A glutamine at the end of a helix sits in the middle of this site, within hydrogen-bonding reach of both chains of an antibody Fv. It belongs to the target, a DUF7344 domain-containing protein from Halobacteria. All structures here are predicted, and every effect comes from comparing computed interfaces, with nothing measured.

Target: MSAKKSVEAGDSLSELFDALRHVYRRRILMTVAQQNSQDEDDITSESIADGNDDALEHLQLELYHIHLPKLADAGFIDWDRDSGVITRGPRFGEIEPLLRLMHNHQDELPDDWP

Starting design: VH: QVQLQESGPGLVKPSETLSLTCTVSGFSVSSYAWHWVRQAPGKGLEWLGVIRKSGRTYYNTPFTSRLTISVDTSKNQFSLKLSSVTAADTAVYYCARQYYTELDHWGQGTLVTVSS VL: EIVLTQSPDFQSVTPKEKVTITCRASQSVESRLHWYQQKPDQSPKLLIKHASELESGIPSRFSGSGSGTDFTLTINSLEAEDAATYYCQQKRLGPLTFGQGTKLEIK

Numbering runs sequentially along each chain, without an antibody numbering scheme. Binder residues carry the label VH or VL, and unlabelled residues are the target's. The central glutamine is Gln34. At the start, CDR-H3 lies against it and the helix bearing Glu96, Arg100 and His103, while CDR-L3 and CDR-H2 follow the stretch from Gln35 to Asp41. Each variant is made from, and compared with, the best design so far, called the incumbent.

## Variant 1: VL G94H

VL Gly94, in CDR-L3, hydrogen-bonds through its backbone to Asn36. With histidine here, the modelled interaction gets much weaker, and the starting design stays. No reliable arrangement of the complex emerges, so new contacts cannot be read. In this version of CDR-L3, there may be too little room for a side chain.

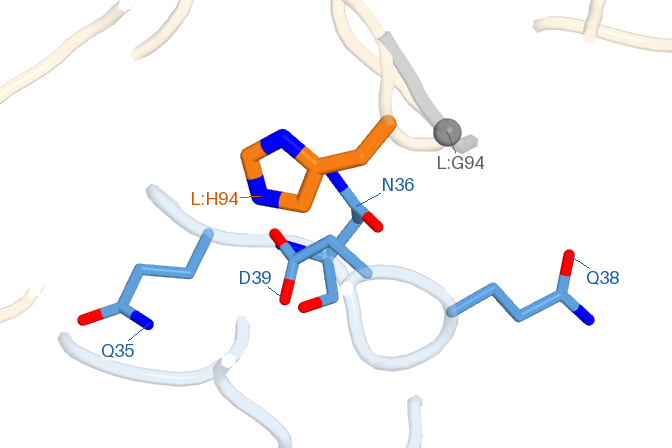
VL G94H overlaid on the incumbent's pose, with the old residue in gray, the new in orange, and target Gln35, Asn36, Gln38 and Asp39 in blue. Throughout, dashed lines are the polar contacts of just the one model drawn; the discussion ignores those that don't recur across predictions.

## Variant 2: VH Y99K

In CDR-H3, VH Tyr99 rests against His103 and Asn104. Its backbone hydrogen-bonds to Gln34 and His103, and its hydroxyl to the His103 backbone. Lysine greatly weakens the modelled interaction and leaves the binder's placement uncertain. A flexible, charged chain is probably a poor substitute for a flat ring against this helix.

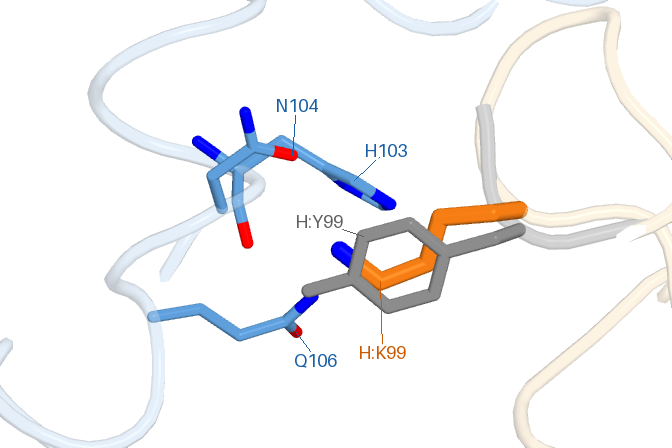
VH Y99K overlaid on the incumbent's pose, beside His103, Asn104 and Gln106.

## Variant 3: VH Y100L

The next CDR-H3 residue, VH Tyr100, nestles among Met30, Ala33, Gln34, Glu96, Arg100 and His103. Its hydroxyl bonds to Glu96 and its backbone to Gln34. The modelled interaction is far weaker with leucine, and no dependable complex is predicted. Leucine is hydrophobic but shorter and without a hydroxyl, so it probably cannot bridge the two helices.

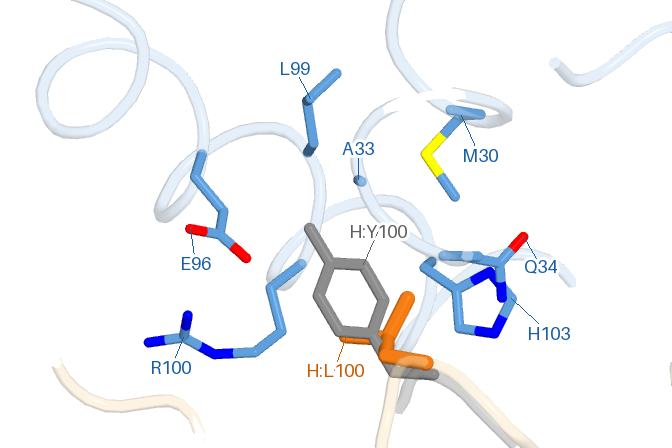
VH Y100L overlaid on the incumbent's pose, among Met30, Gln34, Glu96 and His103.

## Variant 4: VL K91G

VL Lys91 reaches from CDR-L3 to hydrogen-bond with the Gln34 backbone. Glycine makes the modelled interaction stronger, and this variant becomes the incumbent. VL Gly91 only grazes Asn36, and VL Gly94 loses its bond to that residue, but VH Thr101 now settles against Gln34. Removing the long side chain may let the loops fit around Gln34 well enough to outweigh the lost bonds.

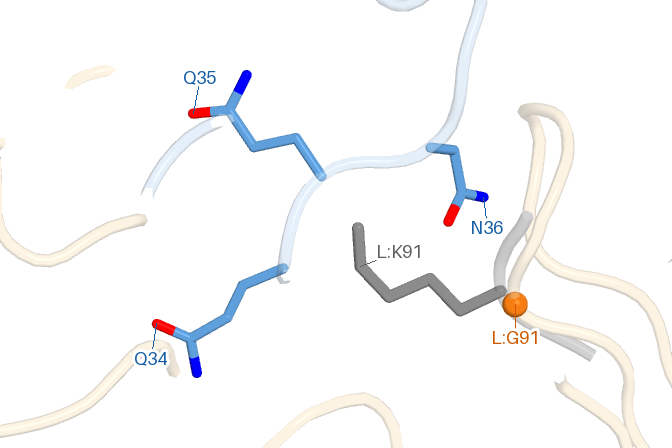
VL K91G beside Gln34, Gln35 and Asn36.

## Variant 5: VL G94Y

In the new incumbent, VL Gly94 shares a backbone-to-backbone hydrogen bond with Ser37. Tyrosine leaves the modelled interaction much weaker, with no trustworthy structure to inspect. While the two backbones lie this close, a bulky ring may be hard to accommodate.

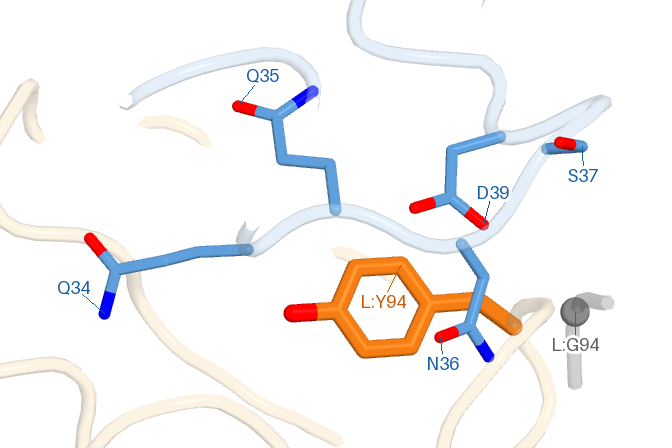
VL G94Y overlaid on the incumbent's pose, near Gln35, Asn36 and Ser37.

## Variant 6: VH Y99F

This mutation removes the hydroxyl that links VH Tyr99 to the His103 backbone. The modelled interaction is essentially unchanged, and the incumbent keeps tyrosine. Phenylalanine preserves the bonds made by the residue's own backbone and the packing against His103 and Asn104. Elsewhere, VH Tyr32 gains a hydrogen bond to Gln106, and VH Arg52 loses its salt bridge to Asp41. Set beside the lysine result, this suggests that the ring matters more than the hydroxyl.

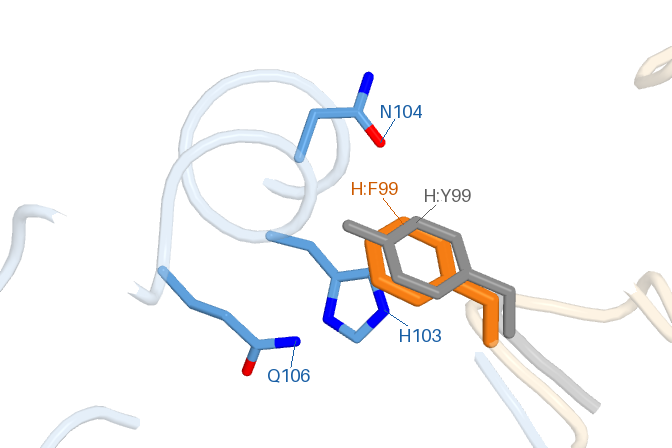
VH Y99F beside His103, Asn104 and Gln106.

## Variant 7: VH R52F

VH Arg52, in CDR-H2, lies along Gln35 and forms salt bridges with Asp39 and Asp41. On changing to phenylalanine, the modelled interaction weakens sharply, and the binder has no well-defined position. The likely cause is that a nonpolar ring offers these carboxylates neither charge nor hydrogen bonds.

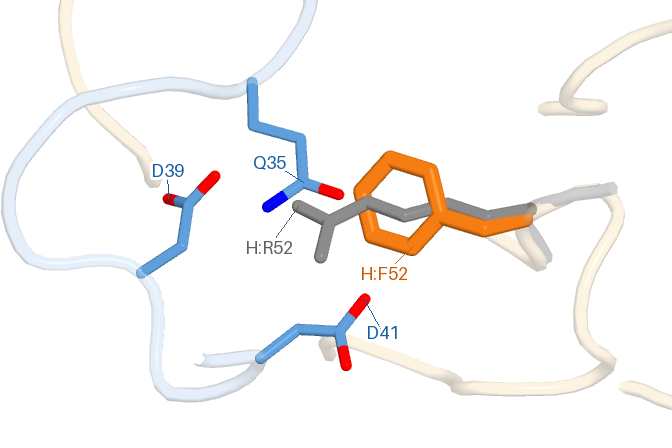
VH R52F overlaid on the incumbent's pose, near Gln35, Asp39 and Asp41.

## Variant 8: VH R56H

Also in CDR-H2, VH Arg56 makes its own salt bridge to Asp41. The modelled interaction holds about level with histidine, which is not carried forward. The new ring merely brushes Asp42, Thr44 and Ser47. This salt bridge seems dispensable, perhaps because VH Arg52 already pairs with Asp41.

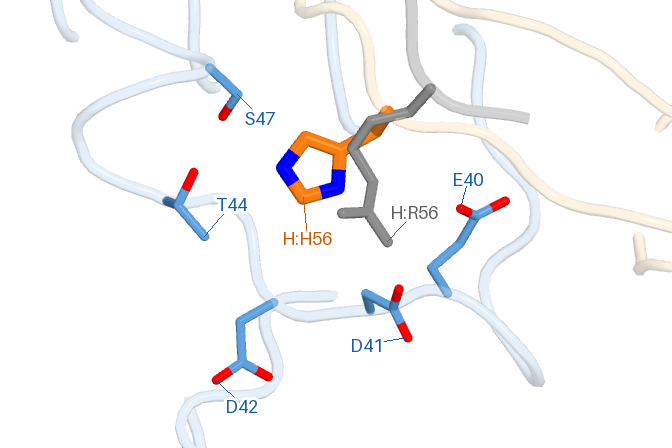
VH R56H near Asp41, Asp42, Thr44 and Ser47.

## Variant 9: VH Y100G

Glycine removes the whole side chain of VH Tyr100, which spans the gap from Met30 and Ala33 to Glu96 and Arg100. A much weaker modelled interaction follows, without a credible docking arrangement. The mutation presumably empties the space between the helices and may also loosen CDR-H3.

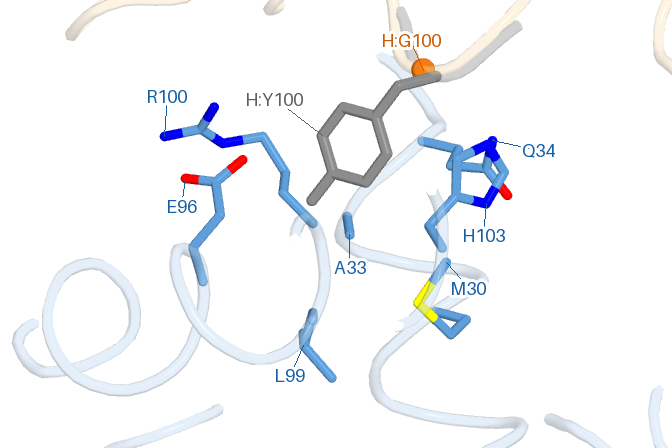
VH Y100G overlaid on the incumbent's pose, among Met30, Ala33, Glu96 and Arg100.

## Variant 10: VH Y58H

VH Tyr58 of CDR-H2 leans on Asp39. Histidine makes the modelled interaction far weaker, and the complex cannot be placed reliably. The smaller, more polar ring may cover this surface less well, though the tyrosine's modest contact hardly explains so large an effect.

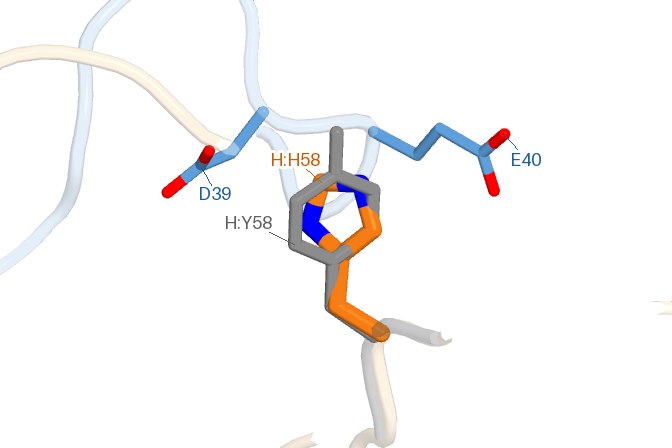
VH Y58H overlaid on the incumbent's pose, beside Asp39 and Glu40.

## Variant 11: VH Y100L

Leucine again replaces VH Tyr100, now in a design carrying VL K91G, where the tyrosine still sits between the helices and bonds to Glu96. The modelled interaction gets much weaker here too, with no dependable structure. Both leucine variants and the glycine variant point to a need for tyrosine's reach, although none separates the ring's contribution from the hydroxyl's.

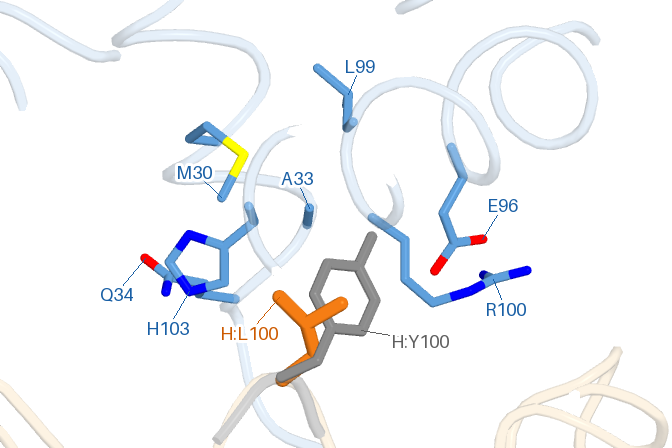
VH Y100L among Met30, Gln34, Glu96 and His103.

## Variant 12: VL G91Y

VL Gly91 has only a glancing contact with Asn36. With tyrosine, the modelled interaction is far weaker, so glycine stays. The ring does pack against Asn36, but VH Tyr100 loses its packing with Glu96, VH Thr101 leaves Gln34, and VL Arg32 loses a hydrogen bond to the Ala33 backbone. As with lysine, bulk here appears to buy a local contact at the expense of the surrounding fit.

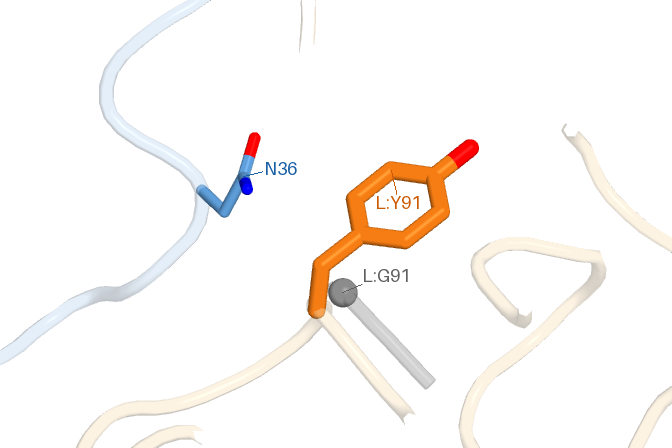
VL G91Y beside Asn36.

## Variant 13: VL R92N

The backbone of VL Arg92, in CDR-L3, hydrogen-bonds to Arg88 and to the Ser37 backbone, while its side chain lies near the positive charge of Arg88. Asparagine strengthens the modelled interaction and joins VL K91G in the incumbent. It keeps both backbone bonds and adds a side-chain bond to Arg88, and VL Gly94 regains its bond to Asn36. The gain plausibly comes from exchanging charge repulsion for a neutral hydrogen-bond acceptor.

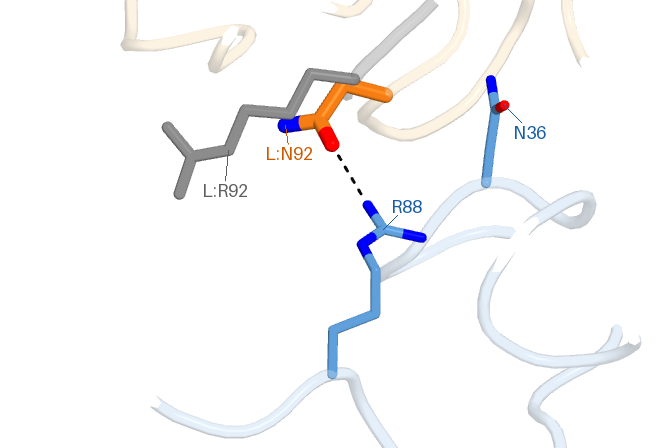
VL R92N near Asn36 and Arg88.

## Variant 14: VL E30D

VL Glu30, in CDR-L1, sits just within reach of Arg88. Shortening it to aspartate makes no appreciable difference to the modelled interaction, and glutamate is retained. Aspartate has no consistent contact with the target, so direct contact here seems to add little in this incumbent.

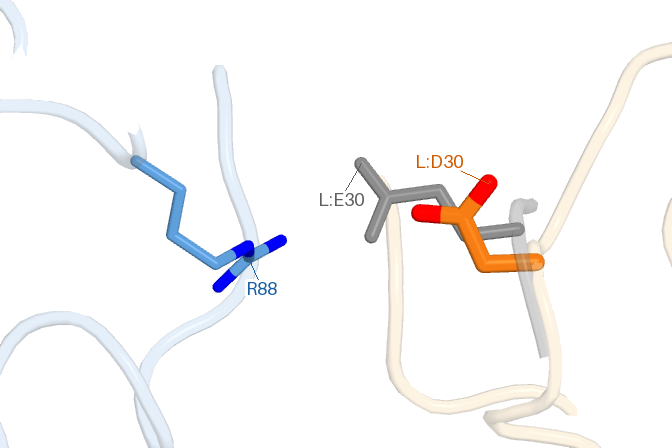
VL E30D near Arg88.

## Variant 15: VL E30V

Valine puts a branched, uncharged side chain in place of the same VL Glu30 at the edge of Arg88. The modelled interaction gets weaker. Valine finds no lasting partner, and VL Gly94 loses its backbone bond to Ser37. Since aspartate is tolerated without contact, negative charge may help at a distance, where Arg88 and VL Arg32 lie close together.

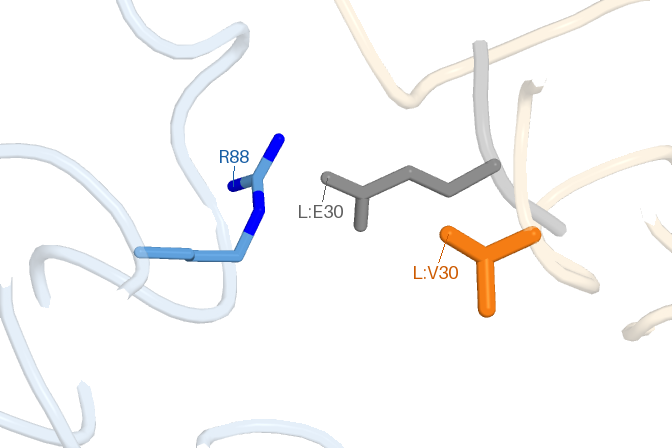
VL E30V near Arg88.

## Variant 16: VL P95L

VL Pro95, in CDR-L3, makes only light contact with Asn36. Leucine gives a weaker modelled interaction and is not kept. It makes no persistent contact, and the binder shifts. VH Arg56 gains salt bridges to Asp39 and Asp42, but VH Arg52 loses those to Asp39 and Asp41, and VH Tyr58 comes off Asp39. Proline's rigidity probably shapes CDR-L3 and so helps to position both chains.

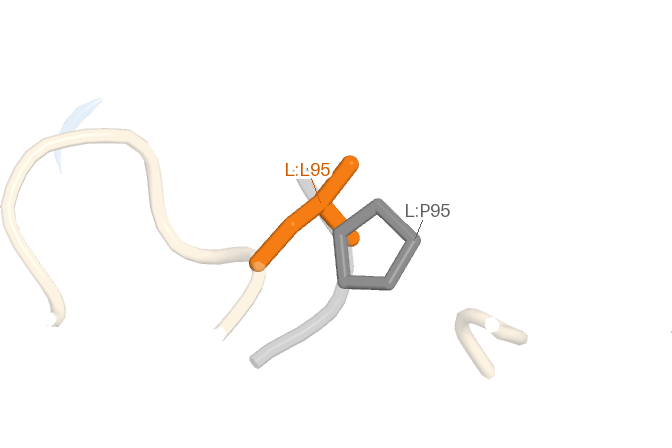
VL P95L, with no target residue near enough to be drawn.

## Variant 17: VL G94H

Histidine again replaces VL Gly94, whose backbone now bonds to Asn36 and Ser37 in a loop carrying VL K91G+R92N. The modelled interaction gets stronger, and the variant becomes the incumbent. VL His94 rests against Gln35 and hydrogen-bonds to it, and the binder moves on the target. VH Arg52 trades Asp39 and Asp41 for a salt bridge to Glu46 and a hydrogen bond to Gln38. VH Ser54 also bonds to Glu46, while VH Arg56 lets go of Asp41.

The same mutation greatly weakens the modelled interaction in variant 1, so its effect depends on its neighbours. The smaller residues at VL 91 and 92 may permit the new seating, but their separate roles in this are untested.

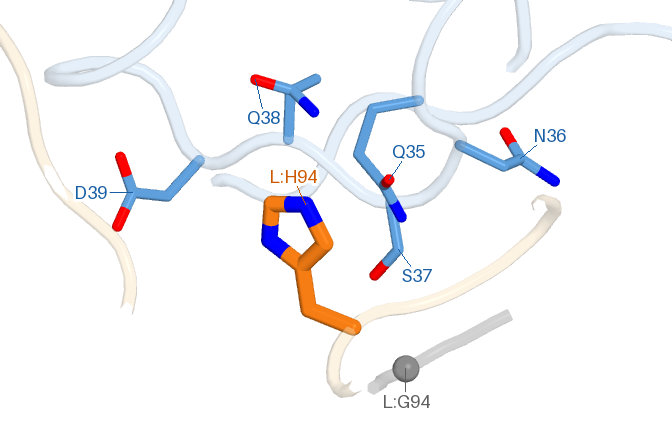
VL G94H beside the target loop from Gln35 to Asp39.

## Variant 18: VL L93I

VL Leu93 of CDR-L3 now lies against Asn36. Its isomer isoleucine leaves the modelled interaction about the same, and leucine stays. The Asn36 contact persists, although VH Arg52 loses its hydrogen bond to Gln38. Either branching pattern seems able to cover this patch.

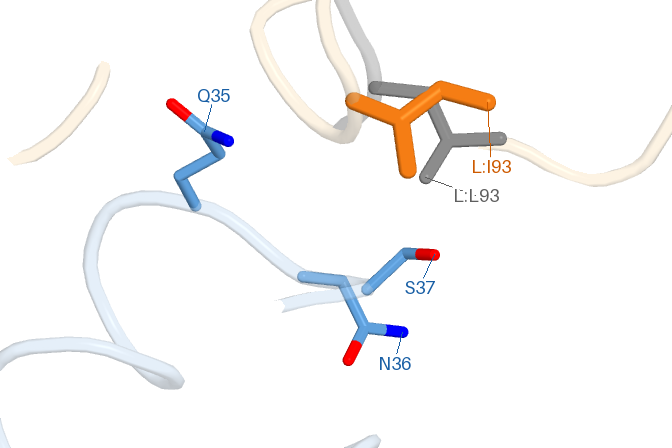
VL L93I beside Gln35, Asn36 and Ser37.

## The best design and what the target favors

The best design is variant 17, carrying VL K91G+R92N+G94H with VH unchanged. Its complex is predicted with confidence, and its modelled interaction is much stronger than that of the start.

Final design: VH: QVQLQESGPGLVKPSETLSLTCTVSGFSVSSYAWHWVRQAPGKGLEWLGVIRKSGRTYYNTPFTSRLTISVDTSKNQFSLKLSSVTAADTAVYYCARQYYTELDHWGQGTLVTVSS VL: EIVLTQSPDFQSVTPKEKVTITCRASQSVESRLHWYQQKPDQSPKLLIKHASELESGIPSRFSGSGSGTDFTLTINSLEAEDAATYYCQQGNLHPLTFGQGTKLEIK

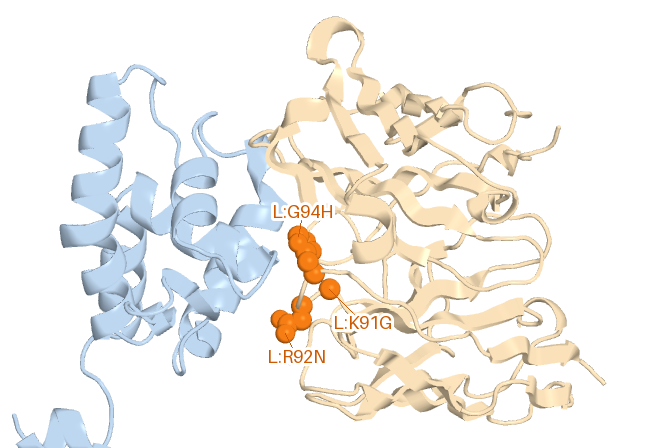
The whole final complex, with the target in pale blue, the binder in pale orange, and side chains that differ from the start as orange spheres.

The predictions favor an aromatic CDR-H3 at the centre of the site. VH Tyr100 fits between the helices and bonds to Glu96, while VH 99 takes tyrosine or phenylalanine against His103 and Asn104. Both backbones hold Gln34. On the acidic flank, the preference is for VH Arg52 and VH Tyr58, which end up paired with Glu46 and Asp42 respectively. VH 56 tolerates histidine, at least in the earlier seating.

In CDR-L3, the favored combination is glycine at VL 91, a neutral asparagine at VL 92 facing Arg88, leucine or isoleucine at VL 93, and proline at VL 95. Histidine at VL 94 suits Gln35, but its predicted benefit appears only in the loop carrying VL K91G+R92N. In CDR-L1, an acidic residue is preferred at VL 30, where glutamate forms a salt bridge with Arg88 in the final complex.

The predictions argue against bulk at VL 91, positive charge at VL 92, a nonpolar ring at VH 52, histidine at VH 58, and loss of the aromatic ring at VH 99 or VH 100.